# Editing a nanobody against a polyketide cyclase

The target is a polyketide cyclase from *Rugosimonospora africana*.

Target sequence: MMARFSNDLLIQRPVDAVFAYLSDLENLPRWNYAIRQTRRIGTGPIGVGTVYRQVRTLPHPMEESLEITEFAPNRRLVIHGGLGVFDGSLTYLLEPTNDATRLINEIELTGRGARGALAGIAKHSVKQAVAQNLEVLRNLLER

Starting nanobody, numbered sequentially along the chain: QVQLQESGGGLVQPGGSLRLSCAASGTPISNNVMGWYRQAPGKERELVASIHYNDITYYAESVEGRFTISRDNVKNTLYLQMNSLKPEDTAMYYCRDVDSESWGQGTQVTVSS

The predicted pose of the binder on its target:
Amino acid sequence: MMARFSNDLLIQRPVDAVFAYLSDLENLPRWNYAIRQTRRIGTGPIGVGTVYRQVRTLPHPMEESLEITEFAPNRRLVIHGGLGVFDGSLTYLLEPTNDATRLINEIELTGRGARGALAGIAKHSVKQAVAQNLEVLRNLLER
Amino acid sequence: QVQLQESGGGLVQPGGSLRLSCAASGTPISNNVMGWYRQAPGKERELVASIHYNDITYYAESVEGRFTISRDNVKNTLYLQMNSLKPEDTAMYYCRDVDSESWGQGTQVTVSS
């Protein structure tokens, strides 16, 4: 395990609206500029064990899979899988605040060998990219 | 038609080890996301471990460091090596192929003194 960081923001929408949009990972291309396509595998209720395959374009084209490993409606969503050249976990924590939502995104990046060292070096750049993506998410949800 | 058959369960003392196997037929598992789930009496089925086609693995916090998921693509078989077993690991263990939405019938693991 090589790098851990977080970003947070306030979204002026109710927590159930934020969670519903966020937990549908097929929405990722709409707000994450590095993701071209995300497609759910299989059917049934979204929850722990739901897997998505996605096409990432940055830092270079690659196919990835993401798995929901924790699913607590309106409160917590954890996703594990490939994150570009790293492996990682993305934790989304949601806290209702009046009619708004505080969203905390915790990210843990890992990698094997030289990739592990790169996670430490890349931490600042990845944190800033995530912050930019979260700003797009907020703007989409607040329209 | 995808079929998954688990084996390797049994009765074991605390601190012991077991290796579960899941023989798959009807599809190669090499390109699929495969997982092990467990269900104890009176509880909901929970994800224990998964392995993705690029060998990225996930482990539940309760088993991390003790369990190892792996696969043999030639034998088309998924494994779960379970070490340092605890009474809390007692459950029916199920193999899942996410891509084919298939489940095995389960194999019982019982950890008791």

All structures and binding effects here are computed, not measured.

## N31D+N32L+H52F

Judge the N31D+N32L+H52F mutant: does predicted binding drop? Yes, it drops sharply.

In the starting binder, H52 in CDR2 hydrogen-bonds to target S65 and E67. In CDR1, N31 makes a backbone hydrogen bond to target R53, which N32 grazes. The mutant has no reliable placement. Phenylalanine cannot replace histidine's hydrogen bonds, but the three edits cannot be separated. The starting design remains the current lead.

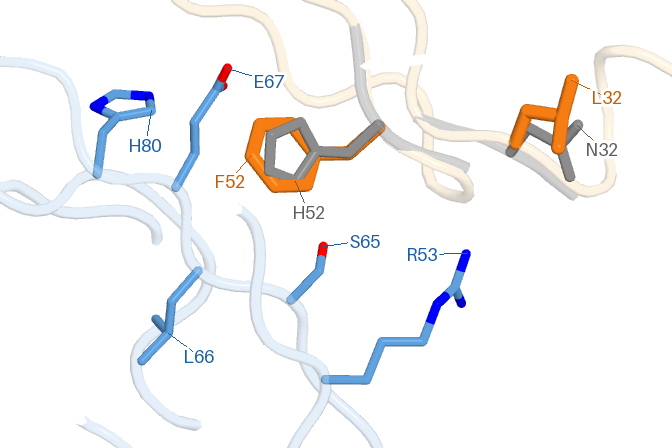
H52F and N32L on the earlier pose near target R53, S65 and E67, with old side chains gray, new ones orange and target residues blue. In every panel, a dashed line is a polar contact in that particular model; the text follows the consensus of the predictions, so the two can differ.

## R96K+D99V

How would you describe the impact of R96K+D99V on predicted binding? Strongly negative, most likely.

In CDR3, R96 brushes target G49, and D99 forms a salt bridge with target R53. Valine removes the negative charge that bridge needs, which may be why no convincing complex emerges.

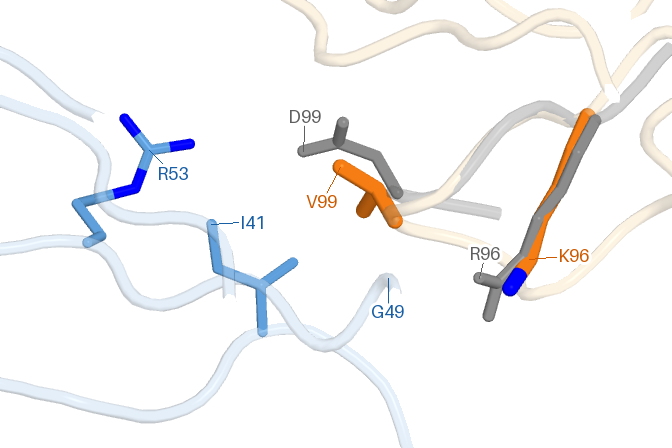
D99V and R96K with target I41, G49 and R53.

## N32Q+S50K+Y53W

Gain, loss or no change from N32Q+S50K+Y53W? A large predicted loss.

Binder S50 hydrogen-bonds to target E67, while binder Y53 and, faintly, N32 touch target R53. Lysine might seem a good partner for glutamate, but it may be too long for serine's place, and tryptophan adds further bulk. The mutant's position is too uncertain to tell.

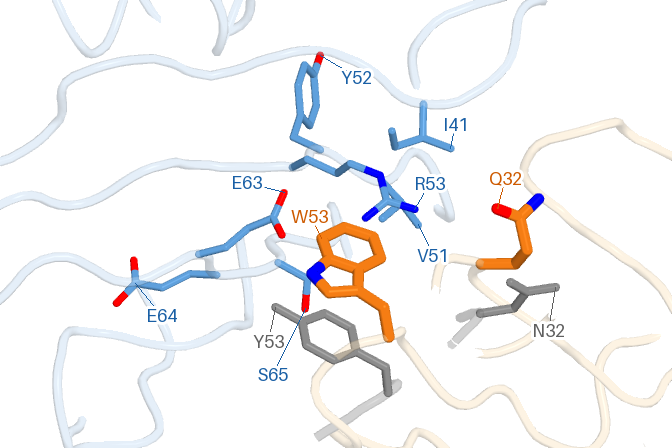
Y53W and N32Q with target V51, R53, E63 and S65.

## V33I+V98L

Does V33I+V98L hurt or help binding? It is predicted to hurt badly.

V33 in CDR1 and V98 in CDR3 both rest against target V51. The replacements stay hydrophobic, yet the binder no longer docks reliably, suggesting little spare room over this strand.

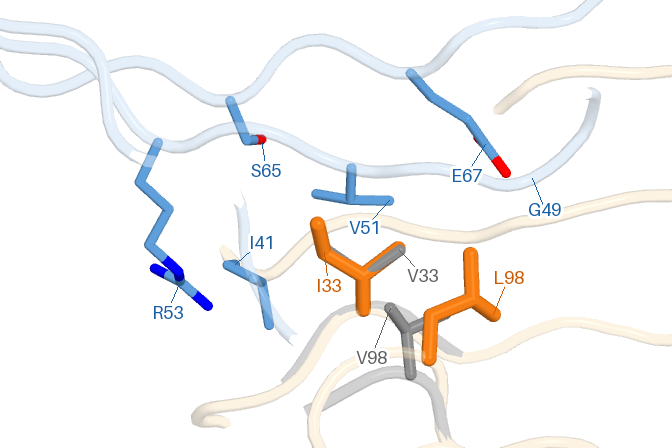
V33I and V98L on the earlier pose, with target I41, V51 and R53.

## H52Y+E101V

Judge H52Y+E101V: does modelled binding drop? Yes, steeply.

The edits replace the histidine bonded to target S65 and E67, and the CDR3 glutamate that lies against target G42 and hydrogen-bonds to T43. Disturbing two polar anchors at once could explain the lack of a clear binding mode.

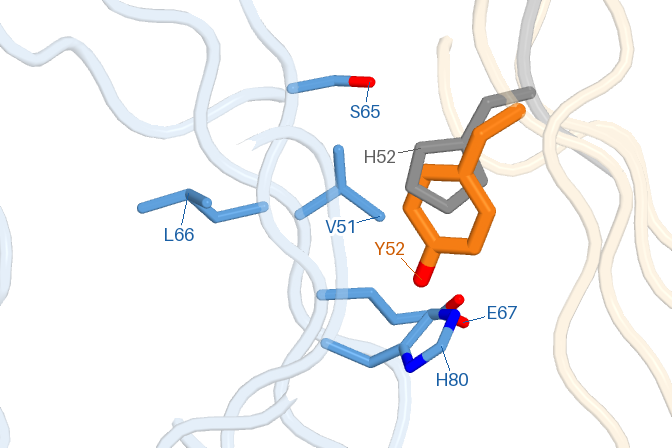
H52Y on the earlier pose, with target S65, E67 and H80.

## V33F+Y58L

What impact does V33F+Y58L have on computed binding? Very negative, most likely.

Phenylalanine may crowd target V51, where binder V33 sits. Leucine removes the flat CDR2 ring that covers target T69 and H80. Either could account for the mutant's uncertain placement.

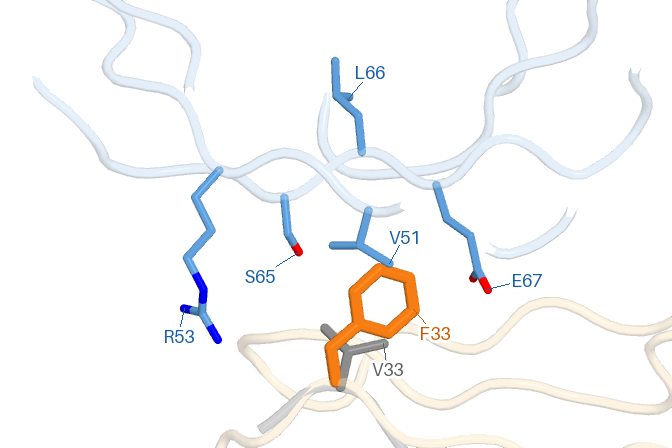
V33F on the earlier pose, with target V51, R53 and E67.

## N31D+N32L+V98A

Gain, loss or no change from N31D+N32L+V98A? A predicted gain.

Binder D31 keeps the backbone hydrogen bond to target R53, L32 grazes that arginine as N32 does, and the smaller A98 still reaches target V51. Elsewhere, binder Y53 gains contact with target S65, and binder E101 bonds to the backbone of target G44.

Aspartate may complement the arginine's charge, and alanine may let the binder settle closer. The same CDR1 edits fare poorly alongside H52F, so the accompanying edit seems to matter. This mutant becomes the current lead.

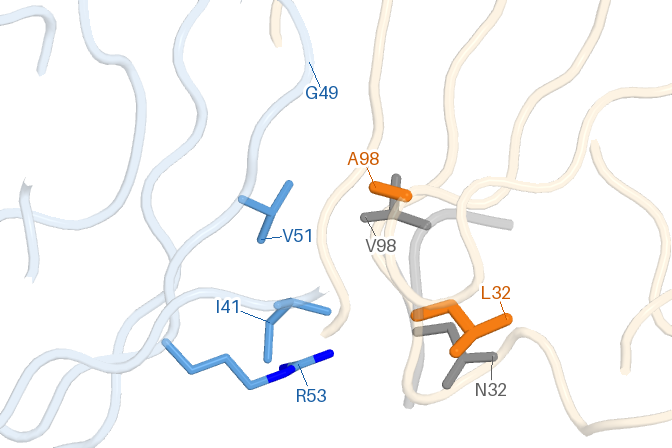
V98A and N32L with target I41, G49, V51 and R53.

## D31N+Y58G

Does D31N+Y58G hurt or help? It greatly hurts predicted binding.

The first edit restores an asparagine that makes the same backbone bond to target R53 in the starting design. The second strips away the ring lying against target T69 and H80, making it the likelier reason that no dependable complex forms.

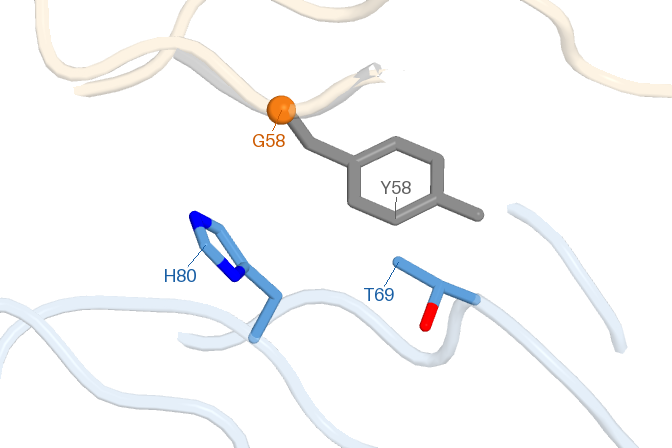
Y58G on the earlier pose, with target T69 and H80.

## H52F+I56Y

Judge H52F+I56Y: does predicted binding drop? No, it climbs.

Binder F52 trades histidine's hydrogen bonds for packing across target S65, L66, E67, H80 and G81. Binder Y56 keeps isoleucine's contacts with target G81 and D87, adds H80 and G88, and hydrogen-bonds to the G88 backbone. Binder N54 gains a hydrogen bond to target D87, and binder L32 meets target I41. In exchange, binder Y53 and D99 lose their packing against target R53 and I41, respectively, and binder T57 loses its backbone bond to target H80.

The two rings plausibly suit the flat surface around the target's strand glycines. Since H52F also appears in an earlier loss, its value may depend on its neighbors. Both edits join the current lead.

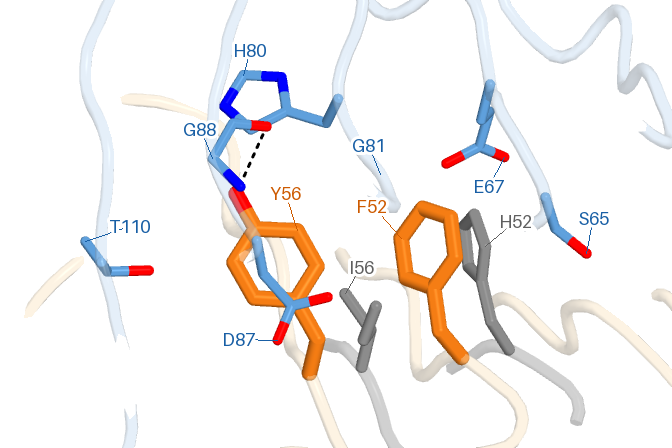
H52F and I56Y with target S65, E67, H80, G81, D87 and G88.

## Y56I+Y58F

How would you describe the expected impact of Y56I+Y58F on binding? Strongly negative.

Isoleucine cannot make binder Y56's hydrogen bond to target G88, and phenylalanine removes the hydroxyl from the ring beside target T69 and H80. No trustworthy pose remains. As in the first mutant, F52 is paired with I56, hinting that it needs the neighboring tyrosine.

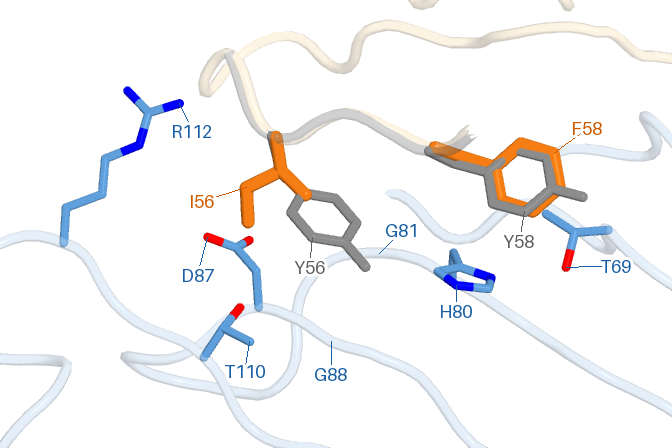
Y56I and Y58F on the earlier pose, with target T69, H80, D87 and G88.

## N54G+D99G

Gain, loss or no change from N54G+D99G? A heavy computed loss.

In the current lead, N54 bonds to target D87 and D99 skims target I41. The mutant sits differently, with G54 lacking a lasting partner and G99 just reaching target A131. Glycine removes the side-chain hydrogen bond and may loosen both loops.

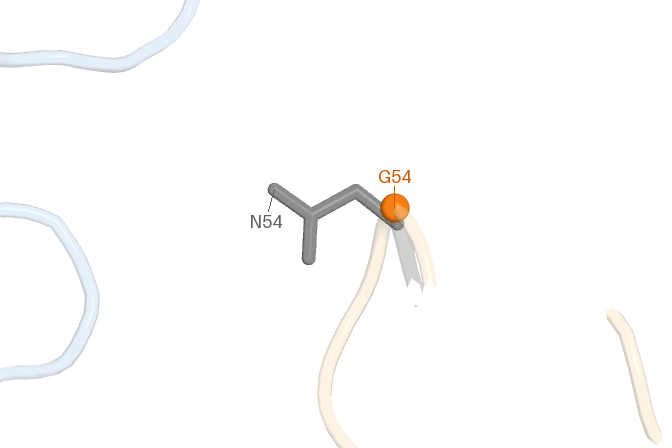
N54G with the old binder laid onto the new pose and no target residue near enough to draw.

## Y53F+N54G

Would you say Y53F+N54G hurts or helps? It hurts modelled binding severely.

Binder Y53 loses its hydrogen bond to the backbone of target E63, and position 54 loses target D87. The binder shifts, with F53 against target P45 and I46, and G54 grazing P45. The shared N54G edit suggests that the D87 bond helps hold CDR2 in place.

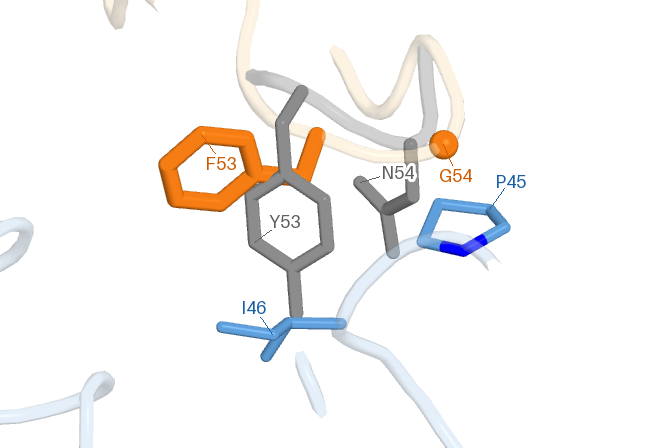
Y53F and N54G with target P45 and I46, the old binder laid onto the new pose.

## I29L+N54G+D99G

Judge I29L+N54G+D99G: does computed binding drop? Yes, by a lot.

Binder position 29, in CDR1, makes no sustained target contact with either side chain. The pose again changes, the bond to target D87 disappears, and position 99 drifts from target I41 toward A131. I29L does not rescue the glycine pair.

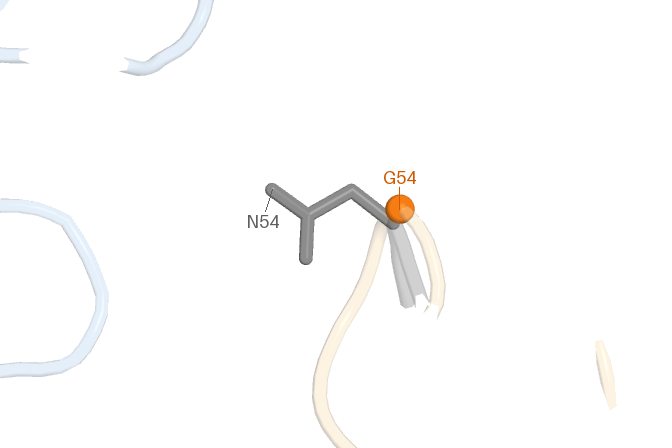
N54G with the old binder overlaid on the new pose and no target residue within drawing range.

## F52K+D55A

What is the impact of F52K+D55A on predicted binding? Deeply negative, most likely.

A flexible, charged lysine replaces the ring spanning target S65 to E67, H80 and G81. Alanine removes a CDR2 aspartate that lightly touches target R112. Losing the ring seems the larger disruption, though the mutant cannot be placed with confidence.

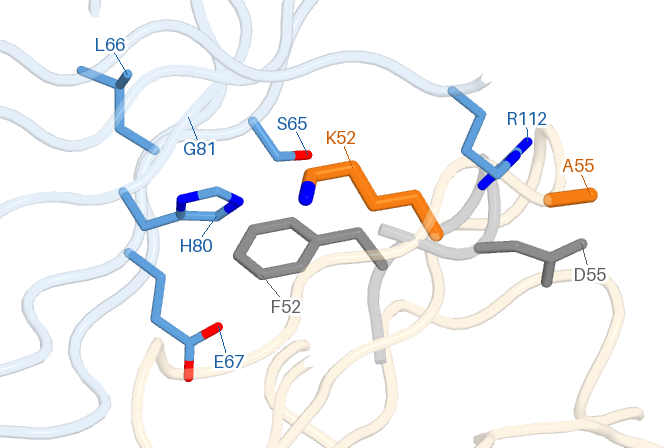
F52K and D55A with target S65, E67, H80 and R112.

## Y53S+D99E

Gain, loss or no change from Y53S+D99E? A modelled gain.

Binder S53 gives up tyrosine's bond to the backbone of target E63 and finds no regular partner. Binder E99 rests against target I41, which the shorter aspartate only skims. The extra reach may help, but the contacts do not show why serine would, and neither edit is tested alone. Both pass into the current lead.

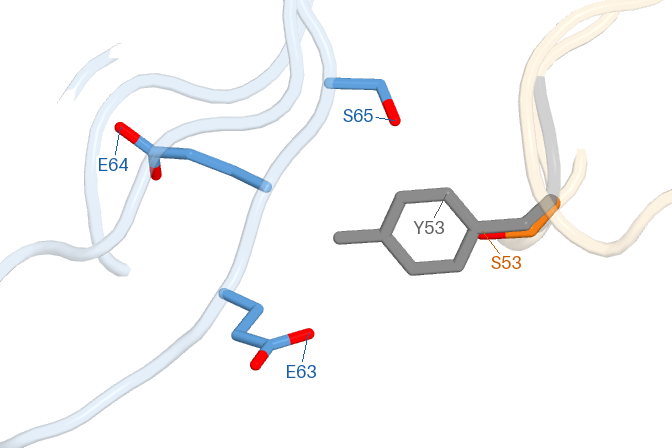
Y53S with target E63, E64 and S65.

## F52Y+Y56W+Y58W

Does F52Y+Y56W+Y58W hurt or help binding? It is expected to hurt greatly.

In the current lead, all three rings touch target H80 and nearby strand residues. Each stays aromatic but grows, and the mutant finds no well-defined pose. The cluster probably depends on close shape matching.

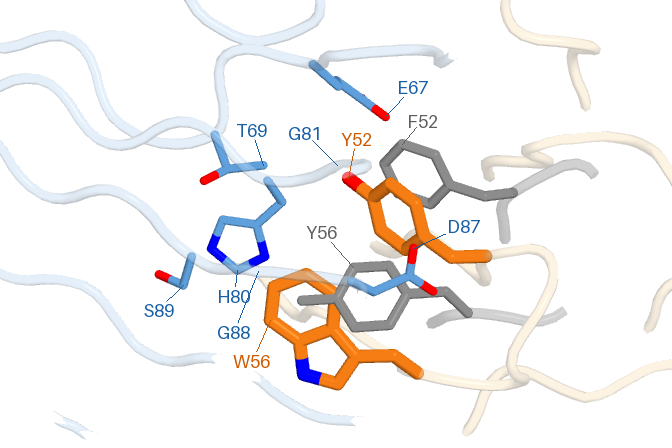
Y56W and F52Y with target E67, H80, D87 and G88.

## F52S+Y56Q

Judge F52S+Y56Q: does predicted binding drop? Yes, it plunges.

Serine and glutamine can hydrogen-bond, but they lack the broad faces that F52 and Y56 lay over target H80 and G81. With no reliable docking left, polar groups appear a poor substitute for this pair of rings.

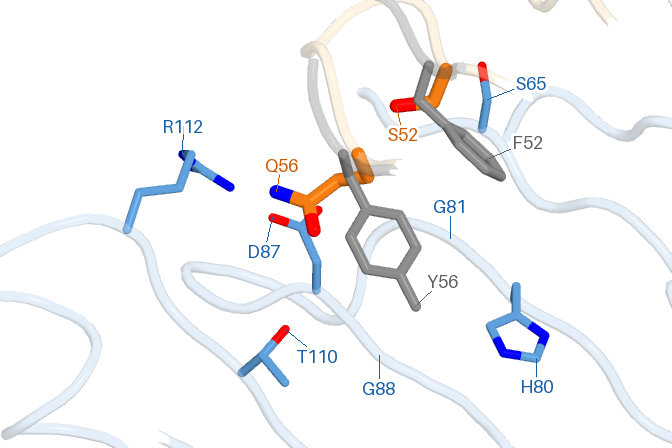
Y56Q and F52S on the earlier pose, with target S65, H80, G81 and G88.

## N54S+Y58H

How would you describe the computed impact of N54S+Y58H on binding? Strongly negative, most likely.

Serine may be too short to keep N54's bond to target D87, and histidine offers target T69 and H80 a smaller, more polar ring than tyrosine. The mutant's placement is too doubtful to confirm either idea, and the current lead stands.

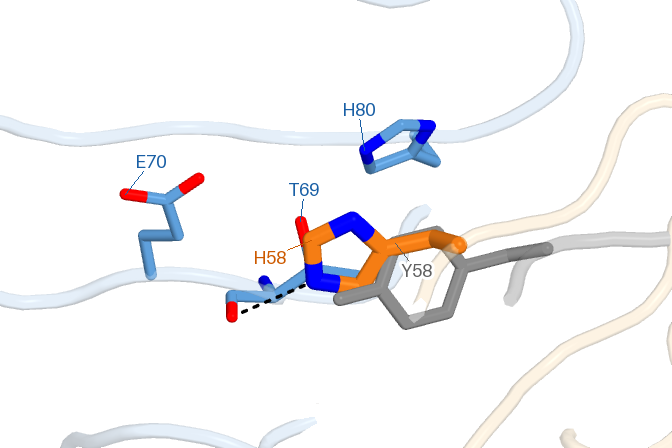
Y58H with target T69, E70 and H80.

## The resulting design

The best design carries N31D+N32L+H52F+Y53S+I56Y+V98A+D99E. It is predicted to bind far better than the start, with a confidently modelled interface.

Final sequence: QVQLQESGGGLVQPGGSLRLSCAASGTPISDLVMGWYRQAPGKERELVASIFSNDYTYYAESVEGRFTISRDNVKNTLYLQMNSLKPEDTAMYYCRDAESESWGQGTQVTVSS

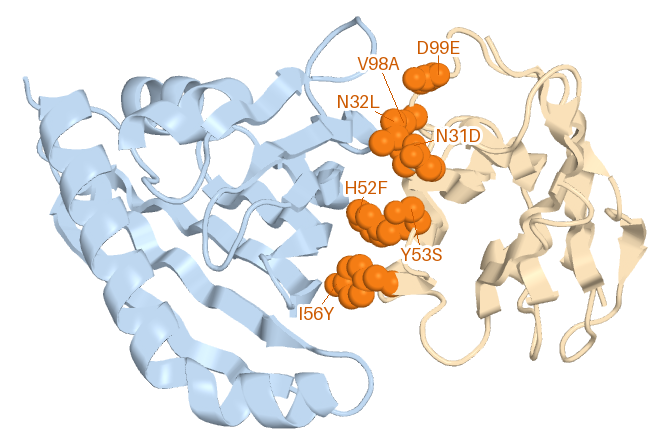
The final complex, with the target pale blue, the binder pale orange and side chains that differ from the start as orange spheres.

## What this target wants

The predictions favor an aromatic CDR2 lying across the target's strands. Binder F52, Y56 and Y58 gather around target H80, with Y56 also bonding to the backbone of target G88. Short polar side chains support them: binder S50 bonds to target E67, and binder N54 to target D87.

Around this core, the predictions favor small hydrophobic residues, V33 and A98, over target V51, and glutamate at binder position 99 beside target I41. Framework L47, never edited, lies against target V48 and T69. Binder position 53 needs no ring.

Because the edits come in combinations, the cautions are inferences: avoid enlarging or removing the three core rings, shortening N54, placing lysine at binder position 50 or 52, or adding bulk over target V51.